# Side-chain changes in a nanobody against a cytoplasmic protein

The target is a cytoplasmic protein, or possibly one domain of it. Its site is a mostly helical surface that mixes charged and hydrophobic side chains. All structures and binding effects described here are computed, not measured.

Target sequence: MNATREYCLSKRKATEDSPDGWNATCMRLNNKIFAIVNHEEGEKAAITLKCDPELALRLREEYPETIIPGYHMNKKHWNTVYIHKDVEQVQINKMIDWSYDLVLQSFSKKKQQELLY

Starting nanobody: QVQLVESGGGLVQPGGSLRLSCAASGFTLGFYWMTWVRQAPGKGPEWIAVISILGTIRRTDSTKGRFTISRDNAKNTLYLQMTSLKPEDTALYYCAKLKGKSRVIDYRGPGTQVTVSS

Predicted complex (target, then binder):
């Protein structure tokens, strides 16, 4: 989990907070969640990430025991990824990048430029 | 409309190199399993390499690591880097979008001819 958390925080202007009662840490860009890292250990350790709805379905089909519909988030747009199964850390980092970019793109063009520059 | 267009084929001497390109339109290439397949005259199709949604690559043993599949999602383009080419590599090479892990082709391009002549 440390490598996954550290990668999330390496994203430009990422912040973290741990809402009461969630048993998880939220990773945010300008207060919007781009990742939720649960506090579980072992095979239950997971990260919930935003994903294009079509890609989300393809990933669940390809990795049905590792990538599932997102907990606590819109299941059309979010996947939960178990980090200690058959998906490598470099692939998890790629999915973090995709989630971050989707959240960034959800802001106005003016805000996007403010966040990048 | 789904479209795949290959380019980069041609005549090359044995030992030479080529890079094939497959430009995709009408879908996001990075959301699907993608493959290169070749077909020599009078033979059935032979898969060469496949790349998964997350970038995992599998290659046929018959090319002995001489061919490398890759993609550039920003350009929506798939590549096949071919090195140490041999006359037996002469074939029509085409890219294909797969329905999933099963390697069932959903759509293929028309192909680009590679001819390796001594």
């Amino acid at each position: 989990m440390n490598a996954t958390r550290e990668y999330c925080l390496s994203k430009r202007k990422a912040t973290e907070d741990s809402p009461d009662g969630w048993n998880a840490t939220c990773m945010r860009l300008n207060n919007k969640i781009f990742a939720i890292v649960n506090h579980e250990e072992g095979e239950k350790a997971a990260i919930t990430l935003k994903c294009d709805p079509e890609l989300a379905l393809r990933l669940r089909e390809e990795y049905p025991e590792t990538i599932i519909p997102g907990y606590h988030m819109n299941k059309k747009h979010w996947n939960t990824v178990y980090i200690h199964k058959d998906v490598e850390q470099v692939q998890i980092n790629k999915m973090i990048d995709w989630s971050y970019d989707l959240v960034l793109q959800s802001f106005s063009k003016k805000k996007q430029q403010e966040l990048l520059y | 409309q789904v479209q795949l267009v290959e380019s980069g084929g041609g005549l090359v001497q044995p030992g030479g190199s080529l890079r094939l390109s497959c430009a995709a339109s009408g879908f996001t290439l990075g959301f699907y399993w993608m493959t290169w397949v070749r077909q020599a005259p009078g033979k059935g199709p032979e898969w060469i390499a496949v790349i998964s949604i997350l970038g995992t690559i599998r290659r046929t043993d018959s090319t002995k690591g001489r061919f490398t599949i890759s993609r550039d999602n920003a350009k929506n383009t798939l590549y096949l880097q071919m090195t140490s080419l041999k006359p037996e590599d002469t074939a029509l090479y085409y890219c294909a979008k797969l329905k999933g892990k099963s390697r069932v082709i959903d759509y293929r391009g028309p192909g680009t001819q590679v001819t390796v002549s001594s």

In the starting binder's CDR1, F31 rests against target D52, E54 and L55, while Y32 and W33 hydrogen-bond to target E54 and E62, respectively. In CDR2, I53 meets target R58 and L59, L54 sits among target L59, Y63, Q91, M95 and W98, and T56 hydrogen-bonds to target Q91. From CDR3, K101 bonds to the backbone of target E62. Each mutant is made from, and compared with, the best design so far.

## L54R + K101Y

The predicted effect of L54R + K101Y is strongly negative. The mutant has no reliable pose, so its contacts are unknown. Arginine probably fits poorly in the largely hydrophobic pocket around binder L54, although the lysine that bonded to target E62 is also gone.

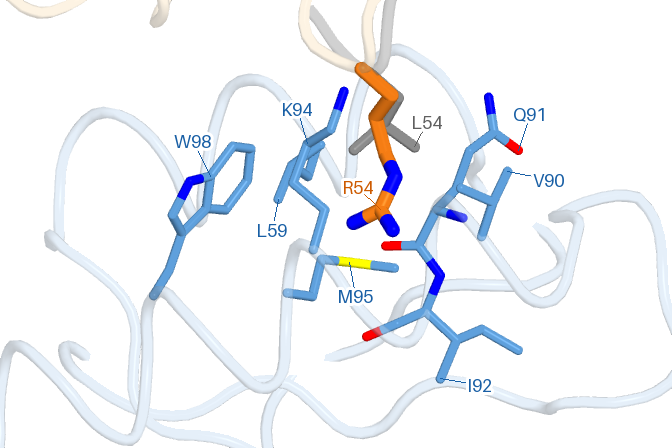
L54R overlaid on the earlier pose near target L59, M95 and W98, with the old side chain gray, the new one orange and target residues blue. These views use one predicted model apiece and draw its polar contacts as dashes; the text counts only contacts that most of the models share.

## F31R + L54Y

F31R + L54Y also has a large negative predicted effect, and the binder cannot be placed with confidence. Tyrosine may be too bulky for the leucine's pocket, and arginine removes the ring that lay against target L55. Either change could be responsible.

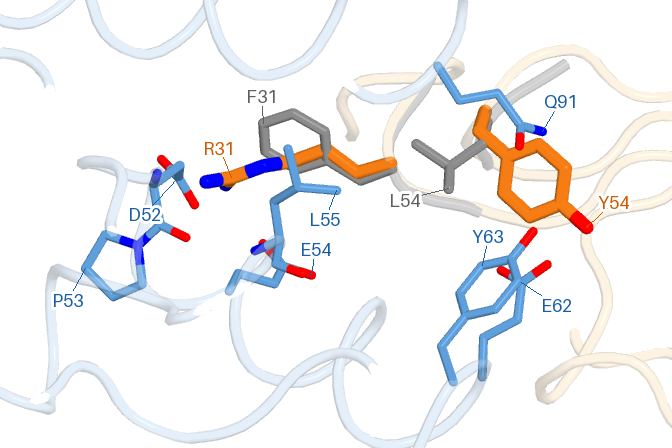
F31R and L54Y overlaid on the earlier pose, with target D52, E54, L55, Y63 and Q91.

## I53L + R58K

For I53L + R58K the predicted effect is positive, and both changes are carried forward. Binder L53 retains target R58 and L59 and also reaches E62. Binder K101 gains a bond from its backbone to that glutamate, while W33 loses its packing there. Binder position 58, in CDR2, makes no lasting contact in either form, so leucine's different branching is the likelier cause, though it is not isolated.

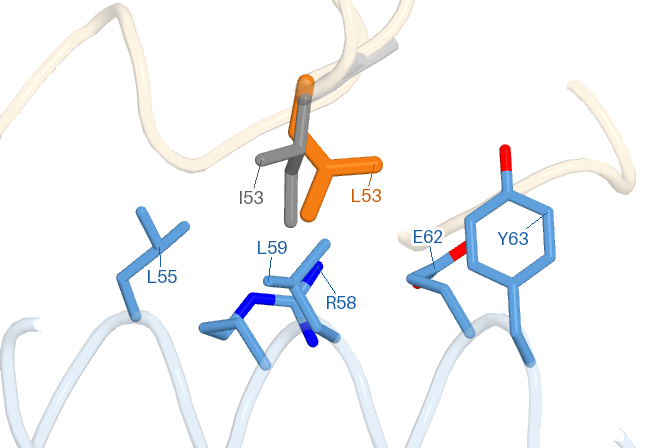
I53L beside target R58, L59 and E62.

## F31E + T56S

F31E + T56S gives a strongly negative predicted effect, with no dependable model of the complex. Glutamate would put a negative charge beside target D52 and E54, where repulsion is plausible. Serine retains a hydroxyl, but whether it still bonds to target Q91 is unknown.

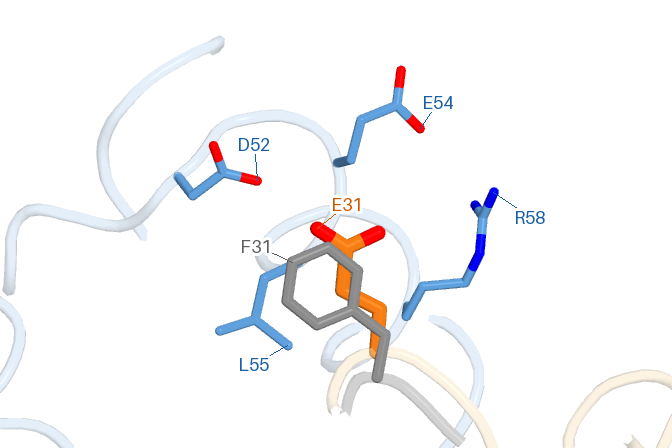
F31E with target D52, E54, L55 and R58.

## F31N + G55V

With F31N + G55V, the predicted effect is again strongly negative, and the pose is uncertain. Asparagine lacks the broad nonpolar face of binder F31. Binder G55 only grazes target K94, but glycine allows backbone angles that valine resists, so CDR2 may be distorted.

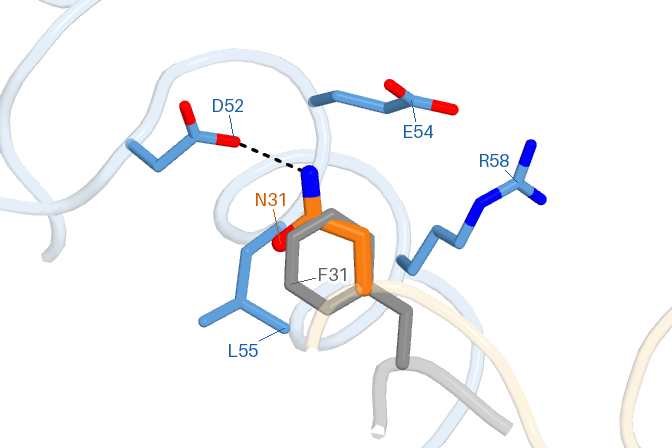
F31N near target D52, E54, L55 and R58.

## T56I + G100L

T56I + G100L has a positive predicted effect and becomes the best design so far. In CDR3, G100 hardly reached target E62, whereas L100 lies against target R58, E61 and E62, probably using the carbon segments of these charged side chains. Binder I56 trades the hydrogen bond to target Q91 for packing.

Elsewhere, binder W33 regains its packing on target E62, and binder R103 forms a salt bridge to it. Binder K101 now touches target E61 but loses its bond to the E62 backbone. The gain belongs to the two changes jointly.

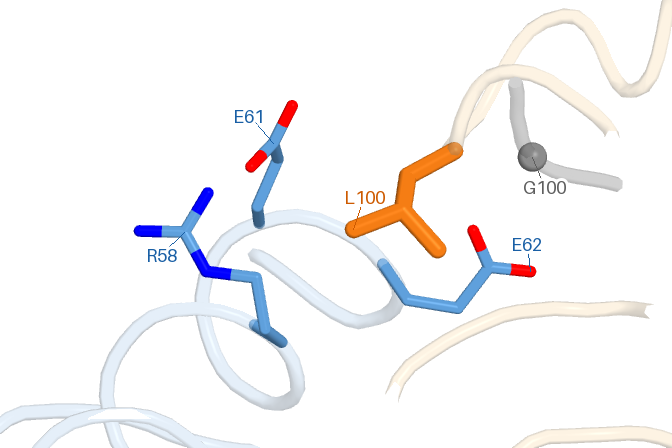
G100L with target R58, E61 and E62.

## F31Y + R103Y

The predicted effect of F31Y + R103Y is negative and large. Binder Y31 preserves the ring's contacts and adds hydrogen bonds to target D52 and R58, the latter through its backbone. However, binder Y103 makes no stable contact in place of the salt bridge to target E62, and its neighbors L100 and K101 lose contacts too. This loosening of CDR3 probably outweighs the new bonds.

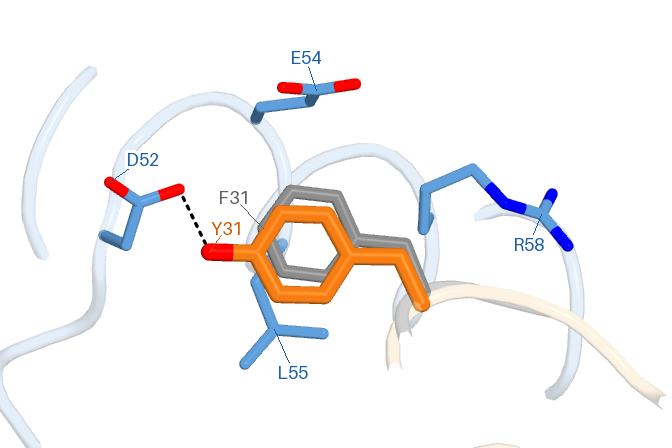
F31Y beside target D52, E54, L55 and R58.

## L54K + L100D

L54K + L100D is strongly negative in its predicted effect and yields no trustworthy pose. Lysine would bring charge into the pocket, where binder L54 now also touches target V87. Aspartate would face target E61 and E62. Both placements are plausibly unfavorable.

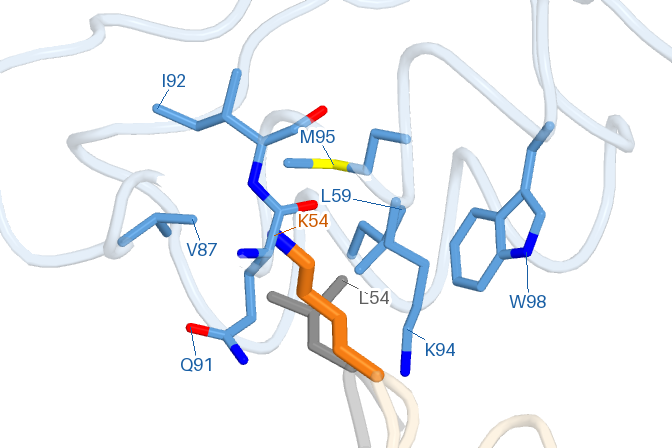
L54K overlaid on the earlier pose among target L59, V87, M95 and W98.

## F31Y + Y32Q

A large negative effect is predicted for F31Y + Y32Q. Binder Y31 again bonds to target D52, but Q32 only brushes target R58, which the Y32 ring lay against. Binder L100 and K101 also lose their packing on target E62. Aromatic rings pair well with arginine, so losing Y32 may explain much of the decline.

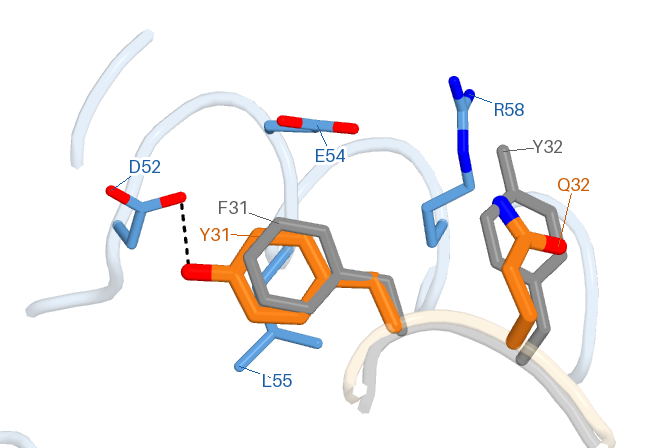
F31Y and Y32Q with target D52, E54, L55 and R58.

## F31Y + K101R

The predicted effect of F31Y + K101R is about neutral, and the mutant is not kept. Binder Y31 bonds to target D52 and lies against E54, L55 and R58. Binder R101 preserves lysine's contacts with target E61 and E62, though not P64. Both conservative changes appear tolerated, unless their effects cancel.

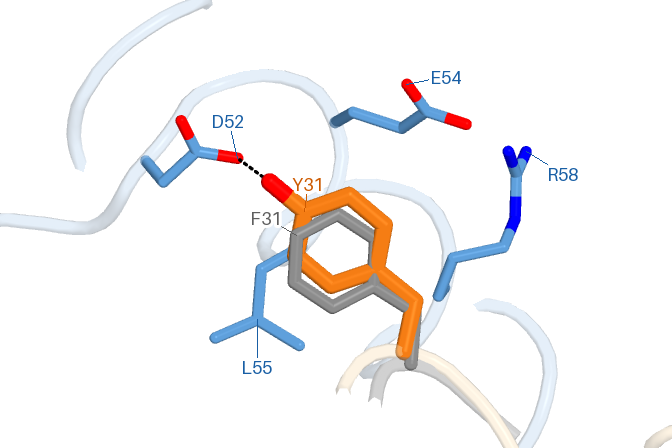
F31Y near target D52, E54, L55 and R58.

## T28N + W33R

T28N + W33R produces a strongly negative predicted effect. In CDR1, N28 gives up only a marginal contact with target E54. Binder R33 forms a salt bridge to target E62, but R103 loses its own and K101 stops packing there. New contacts with target E54 and Y63 do not compensate. The two arginines may compete for one carboxylate, so the bridge merely moves while the tryptophan ring is lost.

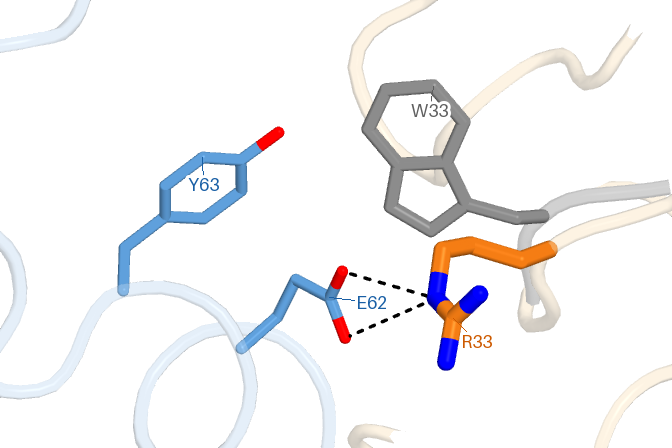
W33R with target E62 and Y63.

## F31M + I56M

For F31M + I56M, the predicted effect is strongly negative, and no pose is convincing. Flexible methionines replace the ring against target L55 and the branched side chain against target Q91. Hydrophobicity alone seems insufficient at one or both positions.

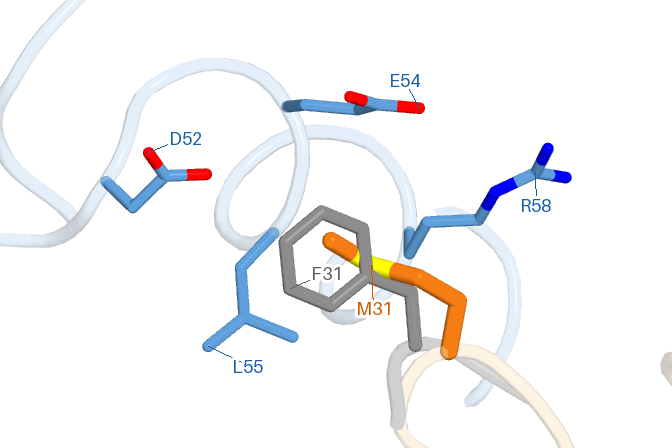
F31M beside target D52, E54, L55 and R58.

## W33A + L53I

W33A + L53I has a large negative predicted effect. Binder A33 loses tryptophan's hydrogen bond and scarcely reaches target E62, while I53 retains only target R58 and L59. Binder L100 and K101 also lose their hold on E62, suggesting that the residues around this glutamate support one another.

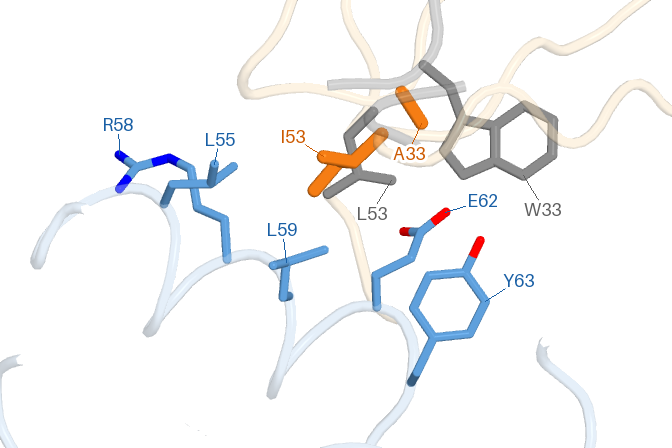
W33A and L53I with target R58, L59, E62 and Y63.

## L54K + L100I

The effect predicted for L54K + L100I is strongly negative, with the binder's placement unresolved. Binder position 100 stays hydrophobic this time, which points toward lysine in the pocket as the main liability. A cost from isoleucine's different shape cannot be excluded.

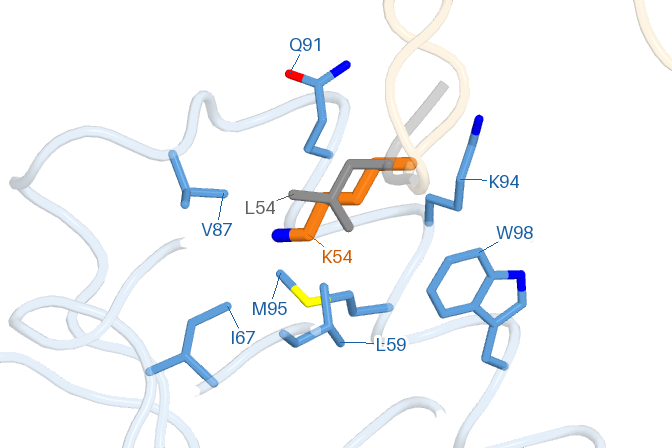
L54K overlaid on the earlier pose near target L59, V87, M95 and W98.

## F31Y + K101P

F31Y + K101P has a negative predicted effect. Binder Y31 bonds to target D52, but P101 retains only a faint contact with target E61, and L100 slips off E61 and E62. Proline lacks a backbone NH and restricts the loop, which may explain why the backbone bond to target E62 disappears.

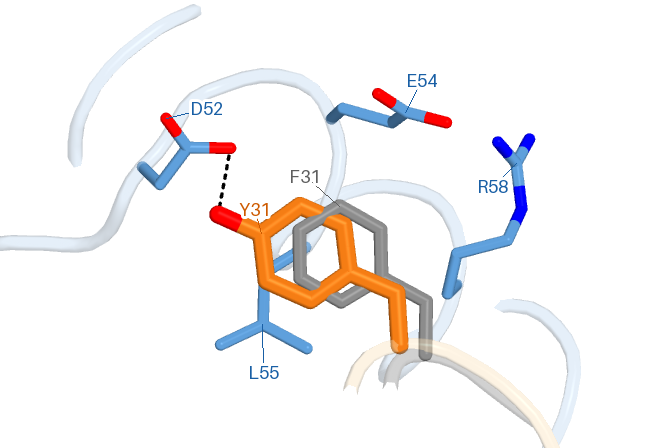
F31Y with target D52, E54, L55 and R58.

## I56V + K101R

With I56V + K101R the predicted effect is positive, and both changes are kept. Binder V56 still rests on target Q91. Binder R101, like lysine, touches target E61, E62 and P64 and bonds to E62 through its backbone. These unchanged contacts do not explain the gain.

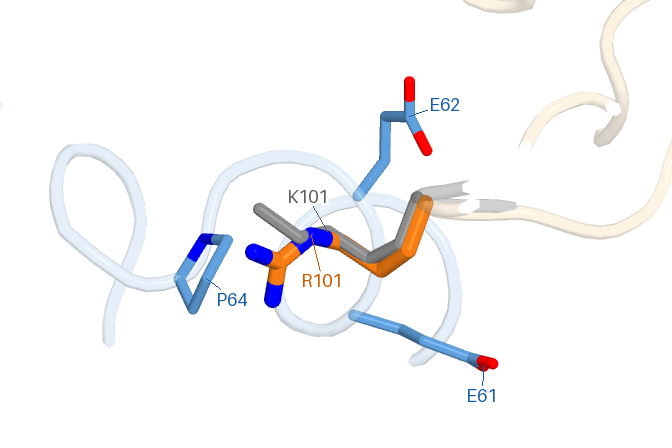
K101R beside target E61, E62 and P64.

## F31Y + W33A

The predicted effect of F31Y + W33A is negative. Binder Y31 adds its bond to target D52, while A33 gives up both the hydrogen bond and the packing with target E62. Since Y31 appeared in a neutral mutant, removing tryptophan is the likelier cause.

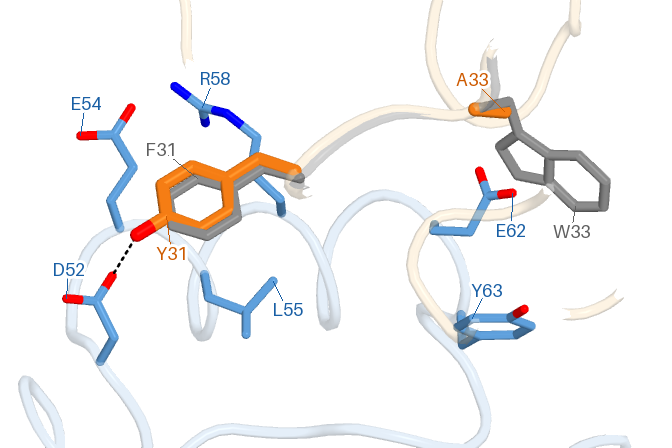
F31Y and W33A with target D52, E54, L55 and E62.

## The resulting design: I53L + T56V + R58K + G100L + K101R

The best design overall is the one reached with I56V + K101R. Relative to the start, its accumulated changes have a strongly positive predicted effect, and its interface is modelled with confidence.

Final sequence: QVQLVESGGGLVQPGGSLRLSCAASGFTLGFYWMTWVRQAPGKGPEWIAVISLLGVIKRTDSTKGRFTISRDNAKNTLYLQMTSLKPEDTALYYCAKLKLRSRVIDYRGPGTQVTVSS

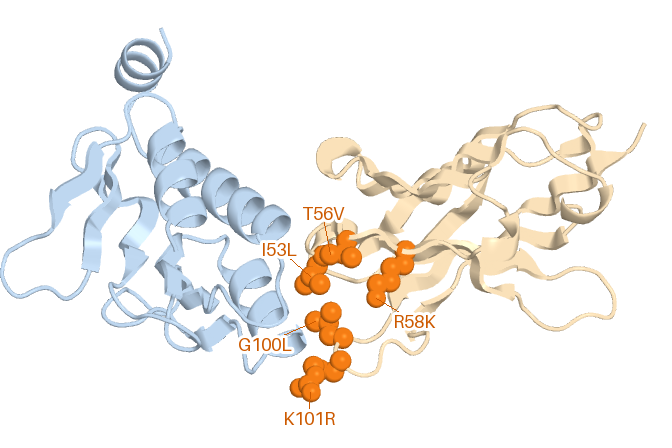
The final complex, with the target pale blue, the binder pale orange and side chains that differ from the start as orange spheres.

## What this target wants from a binder

Because the changes come in pairs, preferences at single positions are inferences. The predictions favor leucine at binder position 54, in the pocket of target L59, Y63, V87, Q91, M95 and W98. They also favor aromatic rings at binder 31 and 32, against target E54, L55 and R58, and a branched nonpolar residue at binder 56, against target Q91.

Target E62 is the other focus. The favored binder surrounds it with a hydrogen bond from W33, packing from L53 and L100, a backbone bond from R101 and a salt bridge from R103.

The predictions disfavor charged or bulky residues at binder 54, nonaromatic ones at 31 to 33, aspartate at 100, proline at 101 and the loss of R103. An extra hydrogen bond, such as that from binder Y31 to target D52, brings no predicted gain in any mutant carrying it and does not make up for contacts lost around target E62.